Scientist: What is the target, and where does the binder sit?

Colleague: It is hypoxanthine phosphoribosyltransferase, a purine salvage enzyme, from Rhabditida. The site spans a helix, a neighbouring strand and nearby loops. All structures and binding outcomes here come from prediction, not measurement.

Scientist: The target sequence is IFYIIPFELDSFQIPNCYYDDLSSVIIPEGFIKDRVKRLSQEIFAETGDQPLVMLCILKGSFRFFTTLVGELTIARASCSESLTVDFIRIRSYVNTEQSAGIEILGLSSLDELKGKNILIVEDIIDSGRTISKLVSTLNDIGVKKIWTAVLLSKRVTRLEKVMEDFVAFDIPNKFVVGYGLDYNQKFRDLNHICLVNQKGIEKYML

The starting binder, our first reference, is MSEVEKIMKKLGKHEKIKVEKVEGKNMVVFQIMYDEDTSAILQVKKDEMYLSSFNMGRKKVKDEEELVELLKKEFKEPLQ

The first substitution is F54D. What does the binder's Phe54 touch?

Colleague: From a loop, it contacts the target's Leu58, Phe87, Ile88, Arg89, Leu105 and Gly106. With aspartate, predicted binding is weaker, and no reliable placement emerges. A small charged group probably cannot replace a ring on this largely nonpolar patch.

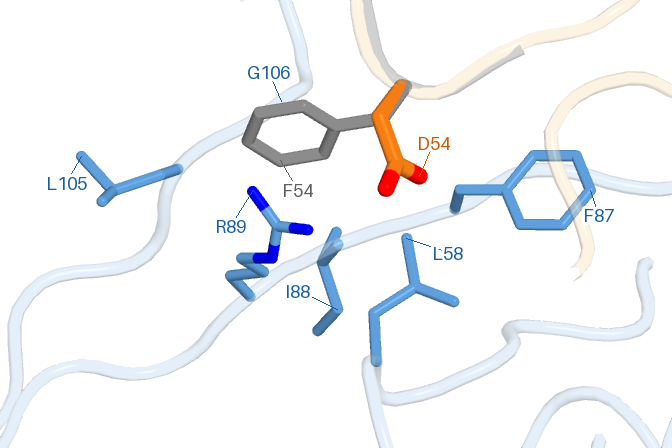
F54D laid onto the reference pose near target Leu58, Phe87 and Arg89, with the old side chain gray, the new one orange and target residues blue. Only one of the repeated predictions is pictured each time, with dashes for its possible hydrogen bonds; a bond that most other predictions lack is treated as absent in the text.

Scientist: What about N26Y, S39G and F54Y together?

Colleague: The binder's Asn26 grazes target Ala77, Ser39 rests against Phe62, and Phe54 fills the patch just described. The combination is predicted to strengthen binding and becomes the reference. Tyr26 lies against Cys79 and Ser80, Gly39 hardly reaches Phe62, and Tyr54 meets Leu58 and Phe62. Losing the serine may make room for that ring, but no substitution can take sole credit.

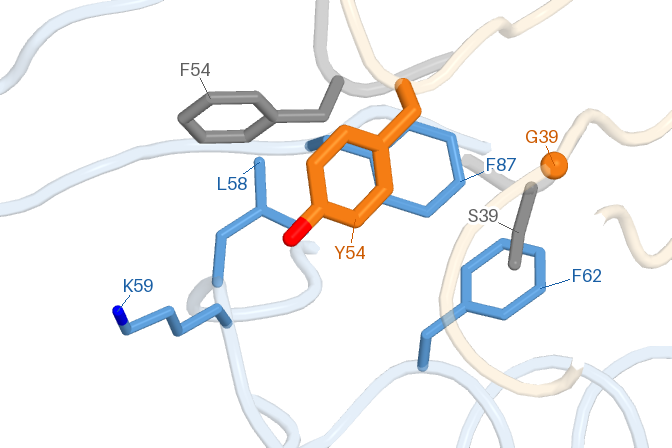
F54Y and S39G near target Leu58, Lys59, Phe62 and Phe87, with the old binder laid onto the new pose.

Scientist: And S52W?

Colleague: The binder's Ser52, on a strand, hydrogen-bonds to the backbone of target Val85 and touches Val85 and Phe87. Tryptophan is predicted to weaken binding. The binder sits differently, with Trp52 contacting Leu58, Phe87 and Gly106 and bonding to the backbone of the latter two. Its bulk probably doesn't fit the earlier arrangement.

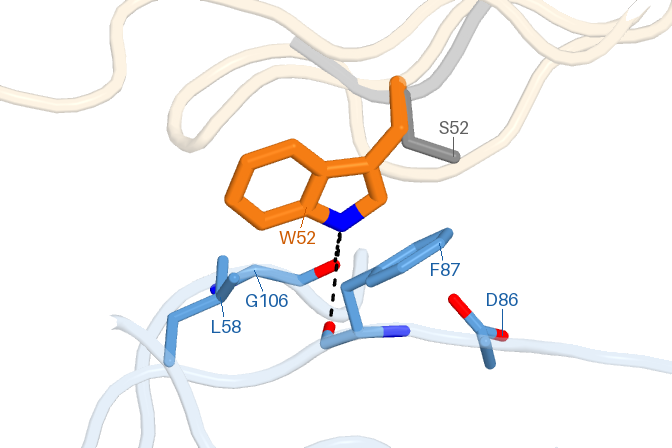
S52W near target Leu58, Asp86, Phe87 and Gly106, with the old binder laid onto the new pose.

Scientist: Suppose we combine E36L, A40Q and S52N.

Colleague: Here the binder's Glu36 touches target Arg188 and Asp189, Ala40 brushes Phe62, and Ser52 holds the Val85 backbone. Predicted binding is far weaker, with no trustworthy docking. Lost charge or crowding could be responsible, and this variant cannot separate them.

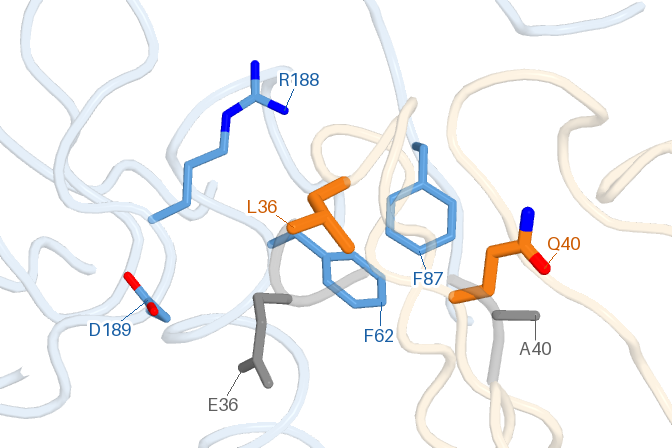
E36L and A40Q laid onto the reference pose near target Phe62, Phe87, Arg188 and Asp189.

Scientist: How do Y26E, D37S and Q43D fare?

Colleague: The binder's Tyr26 covers target Cys79 and Ser80, Asp37 forms a salt bridge with Arg188, and Gln43 touches Val85 and bonds to the Leu83 backbone. The set is predicted to weaken binding greatly, leaving the binder's position uncertain. Losing the ring could matter, as could putting a charge beside nonpolar residues.

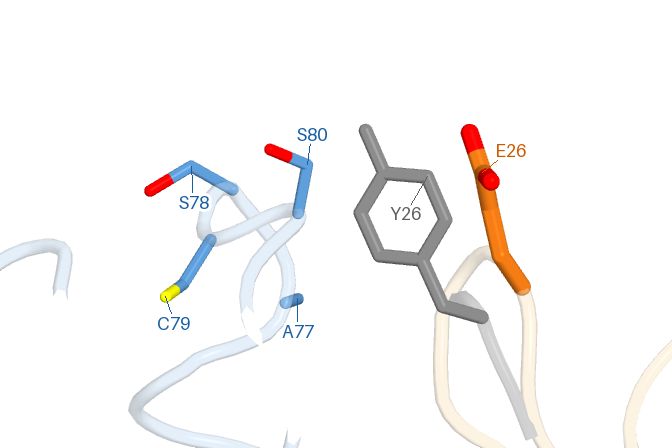
Y26E beside target Ala77, Ser78, Cys79 and Ser80.

Scientist: What does V22S do?

Colleague: The binder's Val22, on its first strand, meets Gly70 and Ile74 of the target helix. Predicted binding is stronger with serine, so this is the new reference. Ser22 keeps both contacts, while binder Lys18 comes near the like-charged target Arg63. The contacts don't explain the gain.

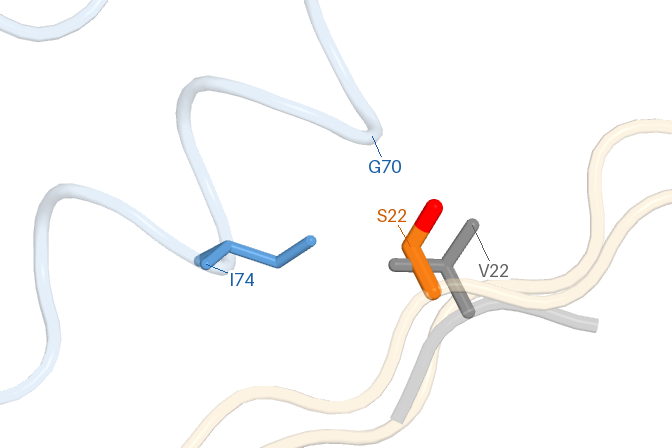
V22S beside target Gly70 and Ile74.

Scientist: And Y26Q by itself?

Colleague: The binder's Tyr26 still lies along Cys79 and Ser80 in the target loop. This time predicted binding is much weaker. Gln26 keeps only Ser80, although binder Glu36 picks up target Arg188. A broad ring probably covers this loop better than a flexible polar chain, which also fits the earlier glutamate variant.

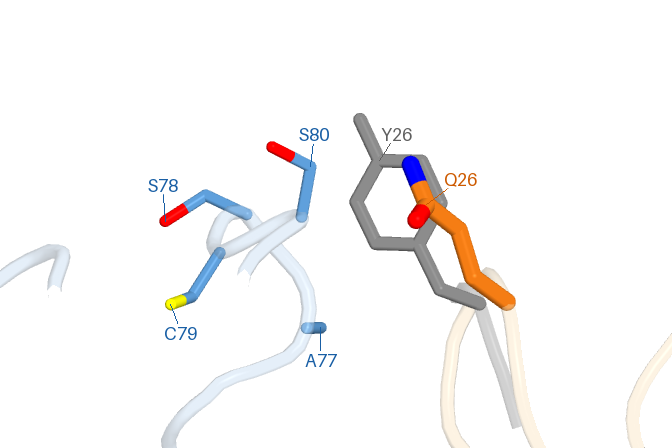
Y26Q beside target Ala77, Ser78, Cys79 and Ser80.

Scientist: What happens with D37N and Q43V?

Colleague: The binder's Asp37 pairs with target Arg188, and Gln43 bonds to the Leu83 backbone and touches Val85. The pair is predicted to strengthen binding and is carried forward. Asn37 only skims Arg188, and Val43 only skims Leu83. Elsewhere, binder Ser22 gains a hydrogen bond to the Gly70 backbone and contact with Thr73. Binder Lys25 trades its Ala77 packing for a backbone-to-backbone bond there, and Gln31 loses its bond to Thr66. The benefit may come from this resettling along the helix.

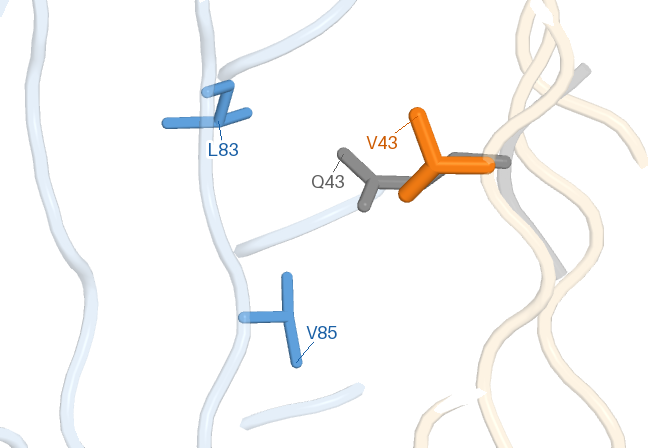
Q43V beside target Leu83 and Val85.

Scientist: What about E36G?

Colleague: In this reference, the binder's loop residue Glu36 makes a salt bridge with target Arg63. Glycine leaves predicted binding far weaker, and the complex cannot be modelled with confidence. The lost charge pair is a likely cause, though glycine may also loosen the loop.

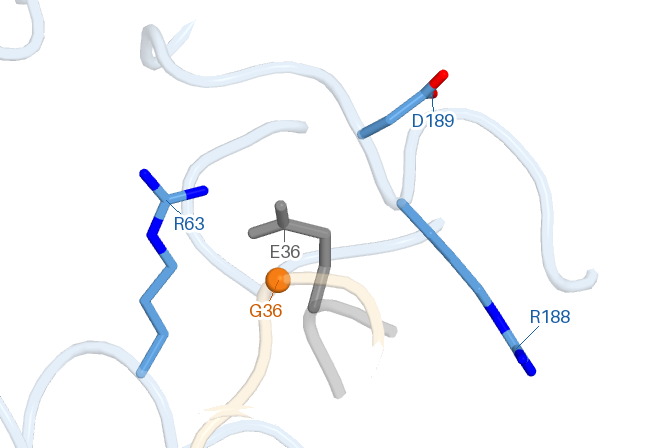
E36G laid onto the reference pose near target Arg63, Arg188 and Asp189.

Scientist: And M27I?

Colleague: The binder's Met27 reaches from a loop to target Leu83. Isoleucine is predicted to strengthen binding, and the reference now includes it. Ile27 touches Ser82 instead. Binder Lys45 gains a hydrogen bond to the Ser80 backbone, Gln31 reaches Gly70 and Asn37 settles against Arg188, while Ile41 loses Thr66. The shorter, branched side chain may let its neighbours sit closer.

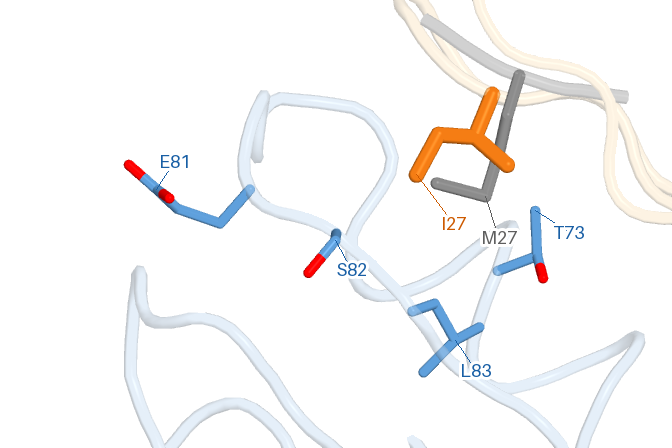
M27I near target Thr73, Glu81, Ser82 and Leu83.

Scientist: How does I41K turn out?

Colleague: The binder's Ile41 sits among target Phe65, Val69, Val85 and Phe87, between helix and strand. With lysine, predicted binding is much weaker and no dependable pose remains. Burying a charge among these hydrophobic side chains is probably costly.

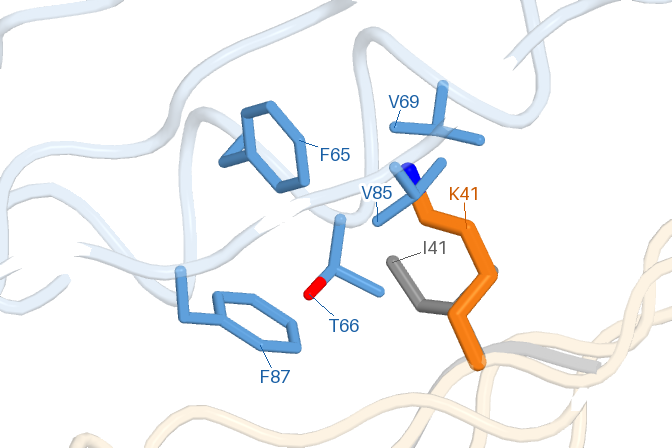
I41K laid onto the reference pose near target Phe65, Thr66, Val69, Val85 and Phe87.

Scientist: Take I27Q, V29L and T38N.

Colleague: The binder's Ile27 touches target Ser82, Val29 touches Thr73, and Thr38 just reaches Phe62. Together they are predicted to weaken binding sharply. Gln27 bonds to the Leu83 backbone, Leu29 adds Val69, and Asn38 stays marginal. Binder Ile41 regains Thr66 and Tyr54 reaches Arg89, but Met33 loses Arg63, and Gln31 exchanges its packing against Thr66 and Gly70 for a bond to the Thr66 backbone. Poorer fit along the helix may outweigh the additions.

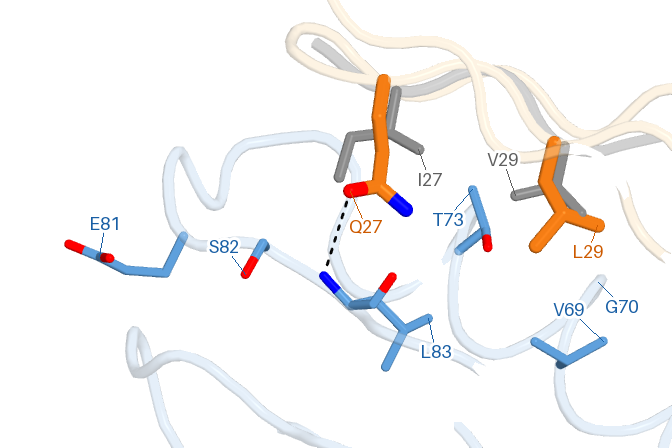
I27Q and V29L near target Val69, Thr73, Ser82 and Leu83.

Scientist: What of I41F with S52L?

Colleague: The binder's Ile41 occupies the hydrophobic cluster, and Ser52 bonds to the target's Val85 backbone. Predicted binding is far weaker, without a credible docked arrangement. Both replacements are larger, and both positions face Val85 and Phe87, so crowding is plausible, though neither is isolated.

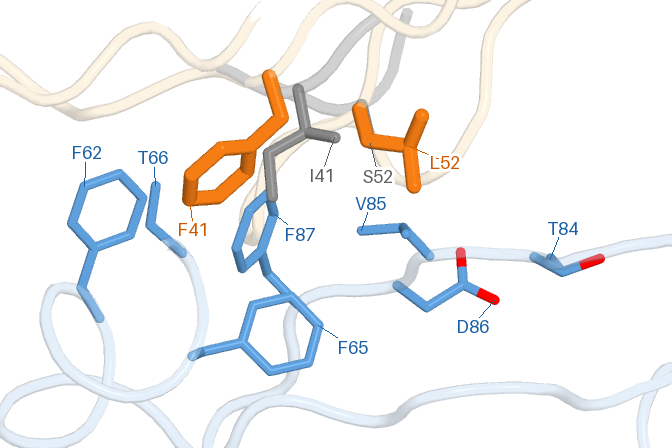
I41F and S52L laid onto the reference pose near target Phe65, Val85 and Phe87.

Scientist: And S22I with K25M?

Colleague: The binder's Ser22 bonds to the target's Gly70 backbone and touches Thr73 and Ile74, while Lys25 pairs backbone to backbone with Ala77. These substitutions are predicted to weaken binding severely, and the placement becomes unreliable. Isoleucine adds bulk and removes the hydroxyl, which fits the earlier preference for serine over valine, but methionine may contribute too.

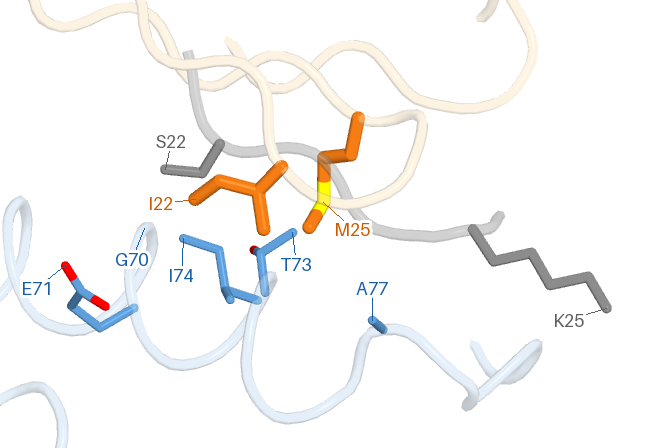
S22I and K25M laid onto the reference pose near target Gly70, Thr73, Ile74 and Ala77.

Scientist: What does E36L do alone?

Colleague: The binder's Glu36 still pairs with target Arg63. Predicted binding is much weaker with leucine, and no convincing complex forms in the model. Since glycine and leucine both lose ground, the negative charge probably matters more than size.

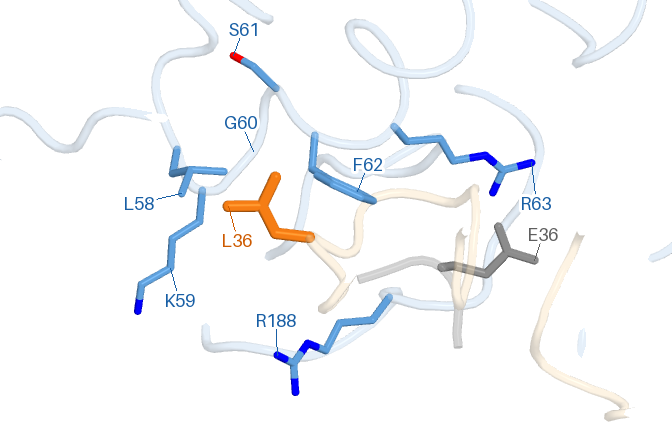
E36L laid onto the reference pose near target Lys59, Phe62, Arg63 and Arg188.

Scientist: Which design is best overall?

Colleague: The one carrying V22S, N26Y, M27I, D37N, S39G, Q43V and F54Y. Its predicted binding is far stronger than the start's, and its interface is modelled with confidence.

Its sequence is MSEVEKIMKKLGKHEKIKVEKSEGKYIVVFQIMYDENTGAILVVKKDEMYLSSYNMGRKKVKDEEELVELLKKEFKEPLQ

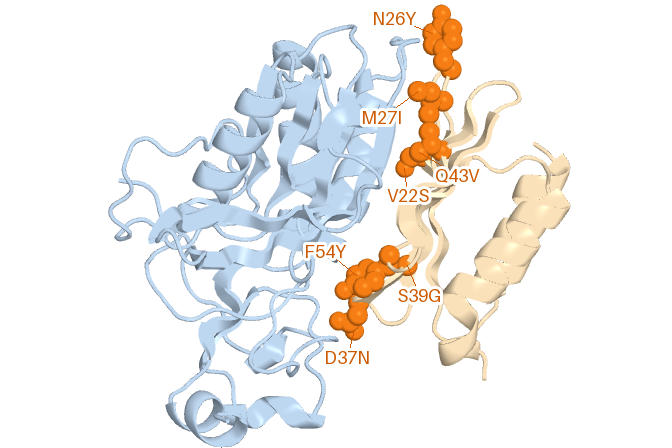
The final complex, with the target pale blue, the binder pale orange and side chains that differ from the start as orange spheres.

Scientist: So what does this target want from a binder?

Colleague: The predictions favor a snug hydrophobic centre, with binder Ile41 against target Phe65, Val69, Val85 and Phe87. They favor serines at binder positions 22 and 52, bonding to the Gly70 and Val85 backbones, and aromatic rings at 26, over the Cys79 loop, and at 54, beside Leu58 and Phe62. Isoleucine suits position 27, and an acid at 36 complements Arg63. The binder's Gln31 and Met33 also line the helix, and its Arg58 pairs with target Asp86 and Glu112, though these go unvaried.

The predictions argue against a charge at 41 or 54, a bulky residue at 52, and giving up the ring at 26 or the acid at 36. Extra bulk at 22 or 41 also looks risky, though that evidence comes partly or wholly from combined substitutions.